Designing a minibinder against phosphoribosylglycinamide formyltransferase

The site on this phosphoribosylglycinamide formyltransferase posed a problem of mixed chemistry. It consisted mostly of loops, with hydrophobic side chains lying among acidic and basic ones, so a binder had to cover nonpolar surface while accommodating charges of both signs. All structures and binding effects described here were computed, and only experiments could confirm them.

Target sequence: MIRLAILISGRGSNMLALADAIEDFGIDAEIAIVISNKDCDGITLAAKRGMSTKVIKRRDFDTRSNHDTAIAAAITASNAHYVFLAGYMAILSADFVEEFTGKLINIHPSLLPEFKGLDTHQRAIDAGALRHGASVHLVNAELDDGPLILQAWLDVNPSDTAEGLATRVLRLEHQLYPFVLFSLAEQHLGLSPDGAEWRVKDAALTAAPAAMRDVLAPCLCWPDDLSMQ

Starting binder, 83 residues: MTEEQKKKYKKYMEDLKDAVKNLKNMKDPSEDRLEYYQMLMEFLGNKINNSDLPEEAKKELREEHKKFEKILKKLIEEKREAQ

The predicted pose of the binder on its target:
Amino acid sequence: MIRLAILISGRGSNMLALADAIEDFGIDAEIAIVISNKDCDGITLAAKRGMSTKVIKRRDFDTRSNHDTAIAAAITASNAHYVFLAGYMAILSADFVEEFTGKLINIHPSLLPEFKGLDTHQRAIDAGALRHGASVHLVNAELDDGPLILQAWLDVNPSDTAEGLATRVLRLEHQLYPFVLFSLAEQHLGLSPDGAEWRVKDAALTAAPAAMRDVLAPCLCWPDDLSMQ
Amino acid sequence: MTEEQKKKYKKYMEDLKDAVKNLKNMKDPSEDRLEYYQMLMEFLGNKINNSDLPEEAKKELREEHKKFEKILKKLIEEKREAQ
Repeated sequence: MIRLAILISGRGSNMLALADAIEDFGIDAEIAIVISNKDCDGITLAAKRGMSTKVIKRRDFDTRSNHDTAIAAAITASNAHYVFLAGYMAILSADFVEEFTGKLINIHPSLLPEFKGLDTHQRAIDAGALRHGASVHLVNAELDDGPLILQAWLDVNPSDTAEGLATRVLRLEHQLYPFVLFSLAEQHLGLSPDGAEWRVKDAALTAAPAAMRDVLAPCLCWPDDLSMQ
Repeated sequence: MTEEQKKKYKKYMEDLKDAVKNLKNMKDPSEDRLEYYQMLMEFLGNKINNSDLPEEAKKELREEHKKFEKILKKLIEEKREAQ
């Protein structure tokens, strides 16, 4: 049984997608705590579903480093094995990232290394990108630059708006993030300070619940295969 | 500069210019988005200062960082006045 801490700042749709997948597919994982840096709908929804929650507000601390230390302490007290960022709208300190090296996972709404940072959907449209998507990666001390775990892509339609593209990418994230969790729980995927190791690839996807497999099979990018196109 | 330093300089400059561009294009940004950009401004400032880049490269990055700081400060002030 793997234990997760999940960090959010808002609606927490990826956090809810992870929780739904654990329940619906019997993933051998549990959410040890959901932590937010502010009062938000995601915390309310997590608490209503019986999850342990904690709000650790930035304004209660003199420095961002002291705030990150308090979050790290809450994660440690929960006995979480991994930390999943799910719309956590803060930049983590280097000390925080170092403490959780190999255990800190994020999902980013672009095909990294493209479109690091915010507003990726509008930036993809403005650049005339033909493909867009989402990346799951380990977090390091650089902005959106940690080792890739897995990516999923979609075609950008000529008529896409930033809002429409964001919605389509978010639906993809809601299958991609749970599949990474499933693969981690099944030990098809190993994480360490050195990066991600996929022990099996096709077998991991074949073993996945049909709902995940049917969406992801035509559009998964494995980290090694992405460089080969 | 070494090839590693050139990549680092390009990365930080792109991040700074993207932040400035995004802020200029914002219409009525939320307090949450402004707070995120404030964190990003501090993060990039620290990366520049702590980097192994030559001082000439740091000066160029600091000029762009100053543009980031100015436009962010203006947006925060505009948000306060609208409330």

The binder's second helix made most of the initial contacts. Its Y36, M39, L40 and F43 gathered around target I91, while D32, R33, E42 and K47 formed salt bridges with target K38, D119, R64 and E142, respectively. Each round made replacements in the baseline, meaning the best design up to that point, and was judged against it.

The first round changed Q to R at position 38, which the calculation strongly disfavored. The glutamine, on the second helix, had no lasting contact with the target, and the variant could not be docked reliably. Repulsion from nearby target R64 was a possible cause.

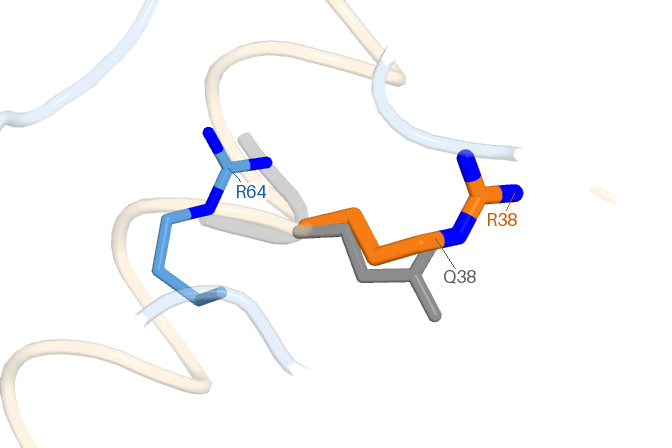
Q to R at position 38 near target R64, with the old side chain gray, the new one orange and target residues blue. Here and below, any dashes link polar atoms that lie close in one sampled model; the text follows the consensus of the predictions, so the two can differ.

Round 2 combined F to Y at position 43 with K to I at position 47, and the variant was predicted to bind more weakly. F43 had rested on target I91 and E142, while K47 had paired with E142 and hydrogen-bonded to the backbone of target A141. Isoleucine could make neither polar interaction, but the binding geometry was uncertain and the two effects could not be separated.

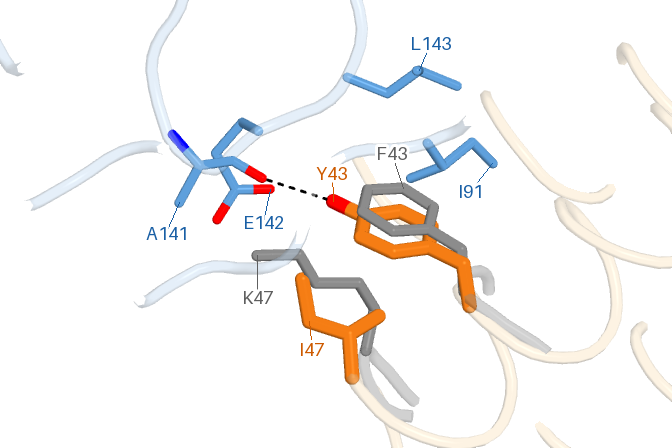
F to Y at position 43 and K to I at position 47, with target I91, A141, E142 and L143.

With F to R at position 43 in round 3, predicted binding was much weaker. No dependable model of the complex emerged. A flexible, charged side chain was presumably a poor substitute for a ring lying against target I91.

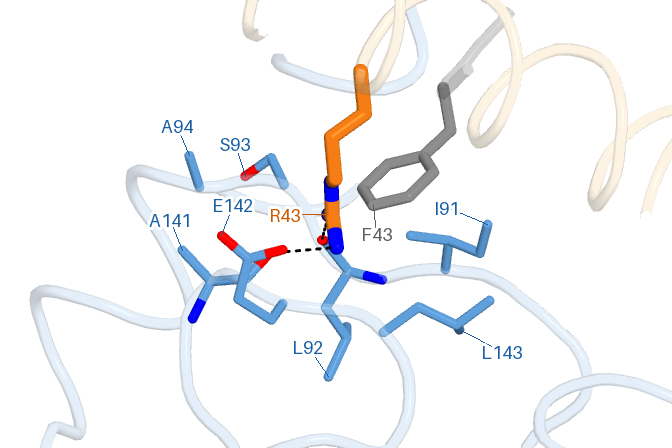
F to R at position 43, with target residues including I91, A141, E142 and L143.

Round 4 tried F to L at position 43, and the calculation disfavored it heavily. The binder's placement was again unresolved. Since leucine is also nonpolar, the result suggested that the ring's size or flat shape mattered.

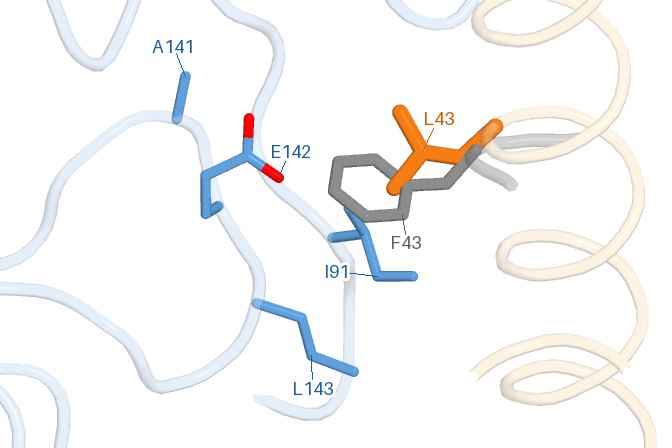
F to L at position 43, with target I91, A141, E142 and L143.

In round 5, Y to R at position 37 gave a design predicted to bind far more weakly. The tyrosine, also on the second helix, had only grazed target L118, and the variant had no well-defined binding mode. So light a contact did not explain so large a loss.

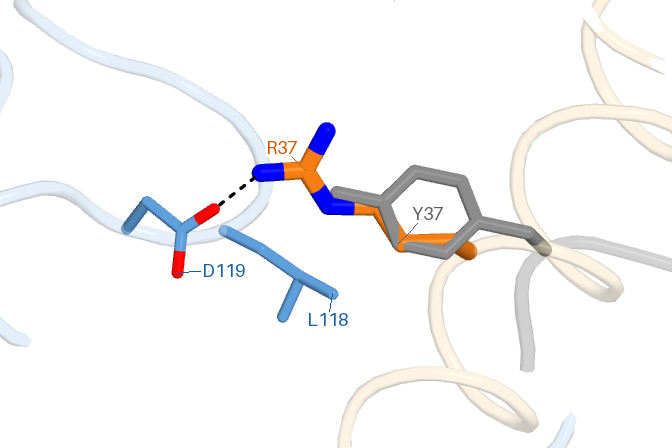
Y to R at position 37, with target L118 and D119.

The replacement in round 6, E to K at position 35, was strongly disfavored by the calculation. E35 had lain just within reach of target R64. The new complex could not be modelled with confidence, but reversing the charge plausibly turned attraction into repulsion.

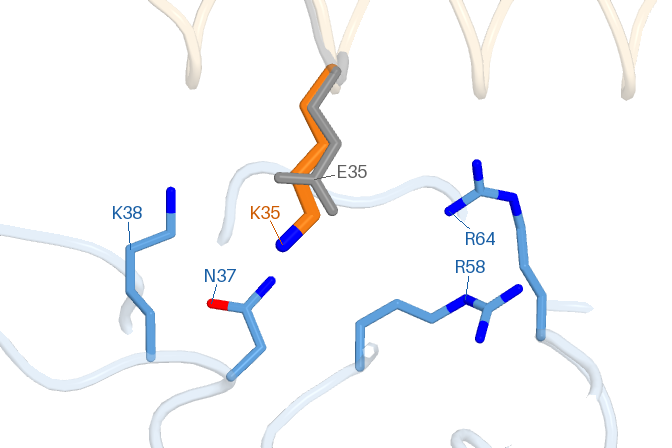
E to K at position 35, overlaid on the earlier design's pose, with target N37, K38, R58 and R64.

Round 7 made Q to D at position 38 and left predicted binding about the same. The aspartate formed a salt bridge with target R64, perhaps worth little because binder E42 already paired with that arginine. The starting design remained the baseline.

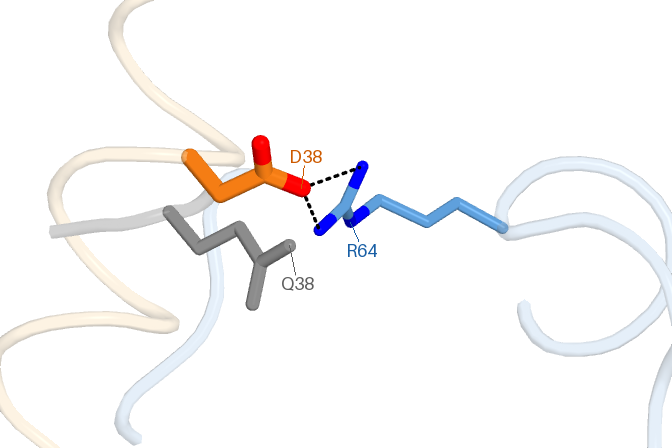
Q to D at position 38, with target R64.

Round 8 paired Y to W at position 36 with M to Q at position 39, and this design was predicted to bind more tightly. Y36 had touched target I91 and L118, and the larger indole kept both while reaching M89, G117 and L143. Q39 retained the methionine's contacts with target R64, A90 and I91 and added a hydrogen bond to the I91 backbone, something an amide does far more readily than a thioether. Either change could have helped, and both entered the baseline.

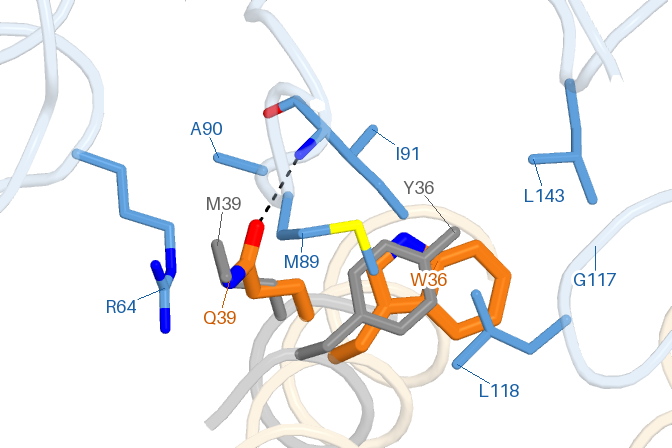
Y to W at position 36 and M to Q at position 39, with target R64, M89, A90, I91, G117, L118 and L143.

In round 9, Y to W at position 37 together with F to L at position 43 was predicted to weaken binding greatly. The original rings had leaned on target L118 and on I91 and E142, respectively, and the variant found no convincing position on the target. Leucine had already fared badly alone, so little could be concluded about W37.

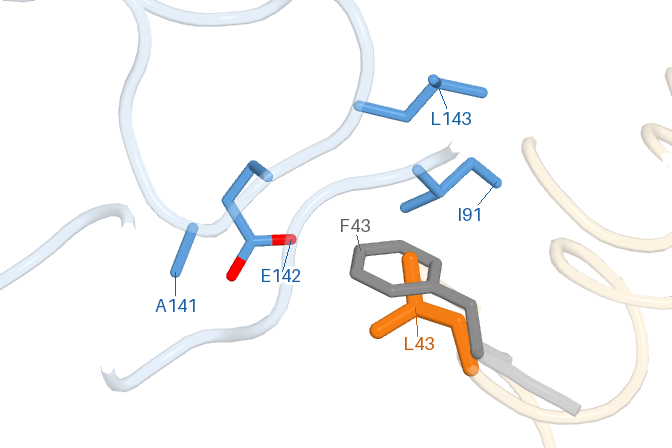
F to L at position 43, with target I91, A141, E142 and L143.

Round 10 introduced F to H at position 43, which the calculation disfavored. The histidine still met target I91 but no longer E142. Binder L40 also lost target L143, K47 lost its hydrogen bond to the A141 backbone, and K11 came near the like-charged target K116. The smaller, more polar ring may have let the binder shift.

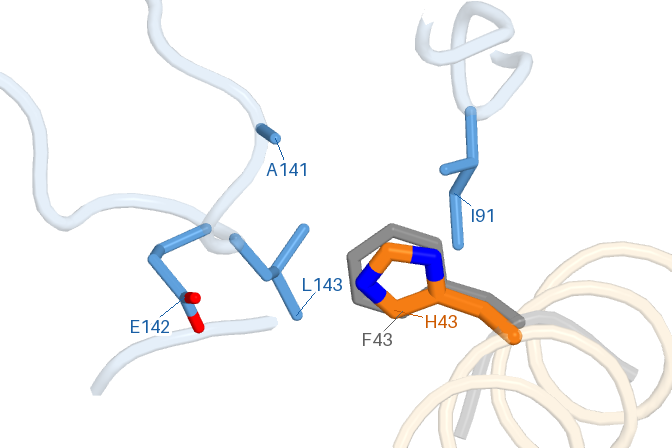
F to H at position 43, with target I91, A141, E142 and L143.

Weaker binding was predicted for N to E at position 22 in round 11. The asparagine, on the first helix, had lain against target R123, and the glutamate made a salt bridge with it. However, binder K11 lost its own salt bridge to target E142 and approached K116, which may have outweighed the new pair.

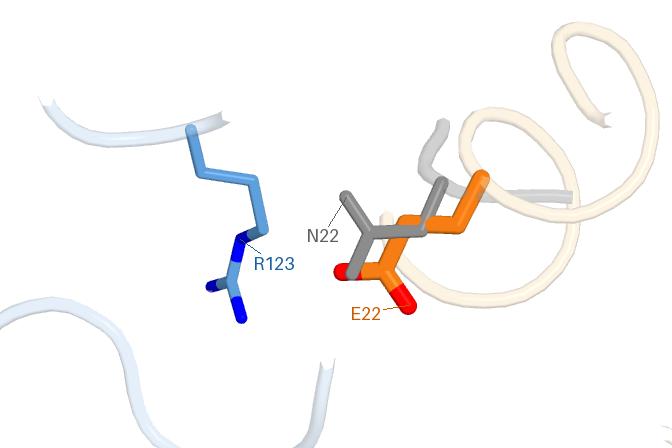
N to E at position 22, with target R123.

Round 12 changed R to E at position 33 and was favored by the calculation. The salt bridge to target D119 disappeared, and E33 lay against target L118 instead, while binder M26 gained contact with D119. Elsewhere, binder K11 lost a salt bridge to target D145 and neared K116, and L40 lost target L143. These contacts did not readily explain the gain, although removing the long arginine may have made room for the loop carrying M26. E33 joined the baseline.

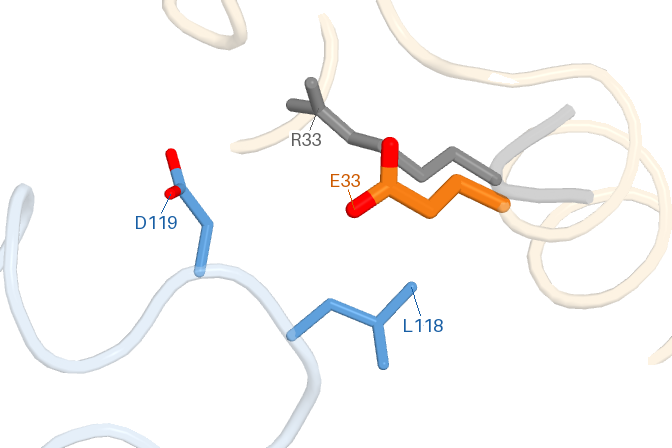
R to E at position 33, with target L118 and D119.

Round 13 combined N to Y at position 22 with F to T at position 43, and predicted binding fell sharply. The tyrosine gave up the hydrogen bond N22 now made to target R123 for one to D119 and lay against both, while binder M26 lost D119. The small threonine only brushed target R64 and I91, where F43 had sat firmly on I91. Either replacement could have been responsible.

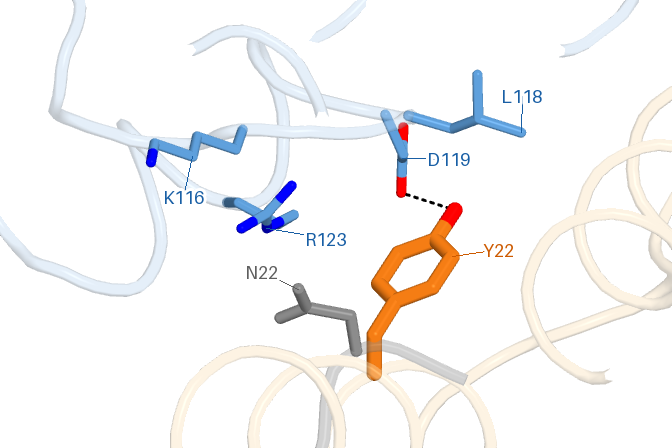
N to Y at position 22, with target K116, L118, D119 and R123.

With M to F at position 26, the round 14 design was predicted to bind more tightly. In this binder loop, methionine had reached only target D119, whereas phenylalanine covered L118 as well. The broad ring probably buried more of that leucine, which binder E33, W36 and Y37 also touched. F26 was carried forward.

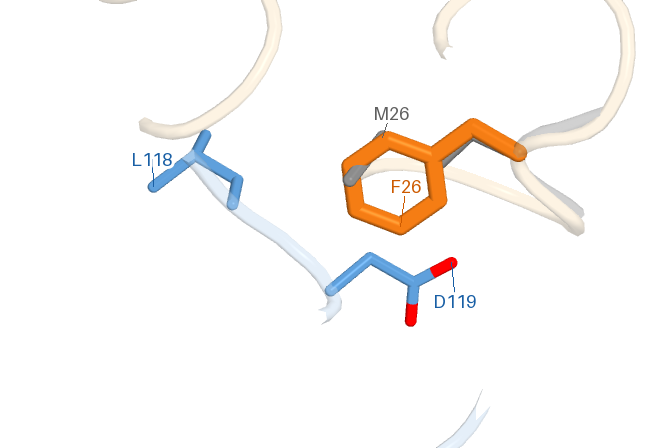
M to F at position 26, with target L118 and D119.

Round 15 returned to F to H at position 43, and the calculation showed essentially no change. Histidine only skimmed target I91 and A141, where phenylalanine had pressed against I91. Better anchoring around target L118 may have made this position less sensitive than in round 10. The baseline kept F43.

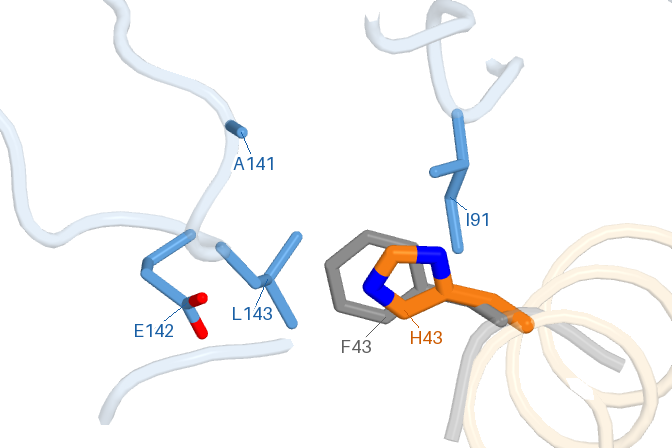
F to H at position 43, with target I91, A141, E142 and L143.

In round 16, N to Y at position 22 with K to R at position 24 was heavily disfavored by the calculation. Neither side chain at position 24 held a contact with the target. Y22 again traded the hydrogen bond to target R123 for one to D119, and binder F26 lost target L118. Both Y22 variants thus cost position 26 a contact, which pointed to crowding, although the tyrosine was never tested alone.

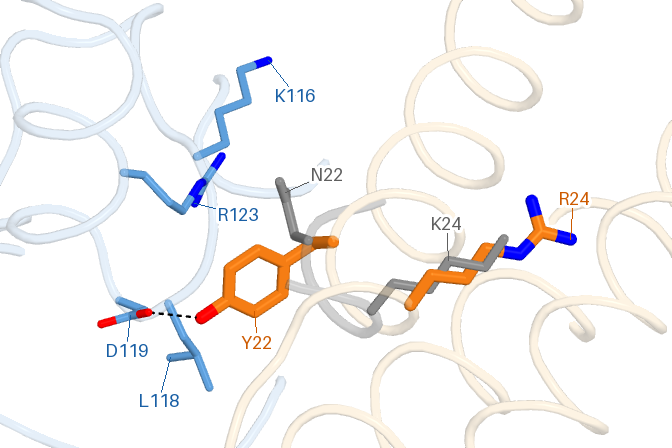
N to Y at position 22, with target K116, L118, D119 and R123.

The best design overall came from round 14 and carried F26, E33, W36 and Q39. It was predicted to bind much more tightly than the starting design, with a confidently modelled interface.

Final binder: MTEEQKKKYKKYMEDLKDAVKNLKNFKDPSEDELEWYQQLMEFLGNKINNSDLPEEAKKELREEHKKFEKILKKLIEEKREAQ

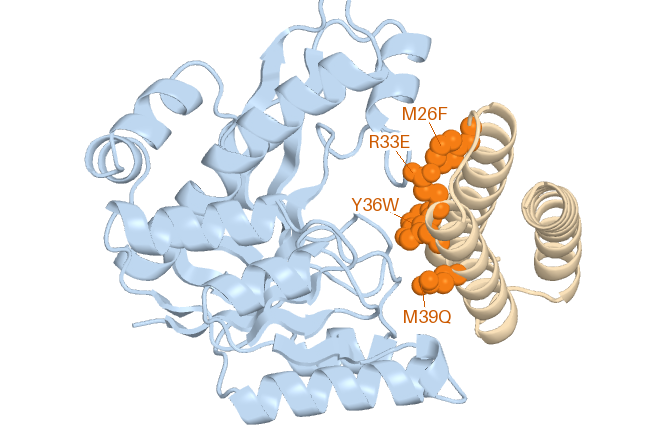
The final complex, with the target pale blue, the binder pale orange and side chains differing from the start as orange spheres.

Taken together, the predictions favored aromatic coverage of target I91 and L118 by binder F26, W36, Y37 and F43, supported by L40. W36 was favored jointly with Q39, whose amide bonded to the target backbone. At the polar rim, the preferred design had acidic D32 facing target K38, E35 and E42 facing R64, basic K47 facing E142, and a small neutral N22 beside R123. Position 33 did better with glutamate than arginine. The calculations argued against positive charge at binder positions 35, 37, 38 and 43, non-aromatic residues at 43 and, less certainly, a bulky ring at 22. Neither added salt bridge, from D38 or E22, improved predicted binding.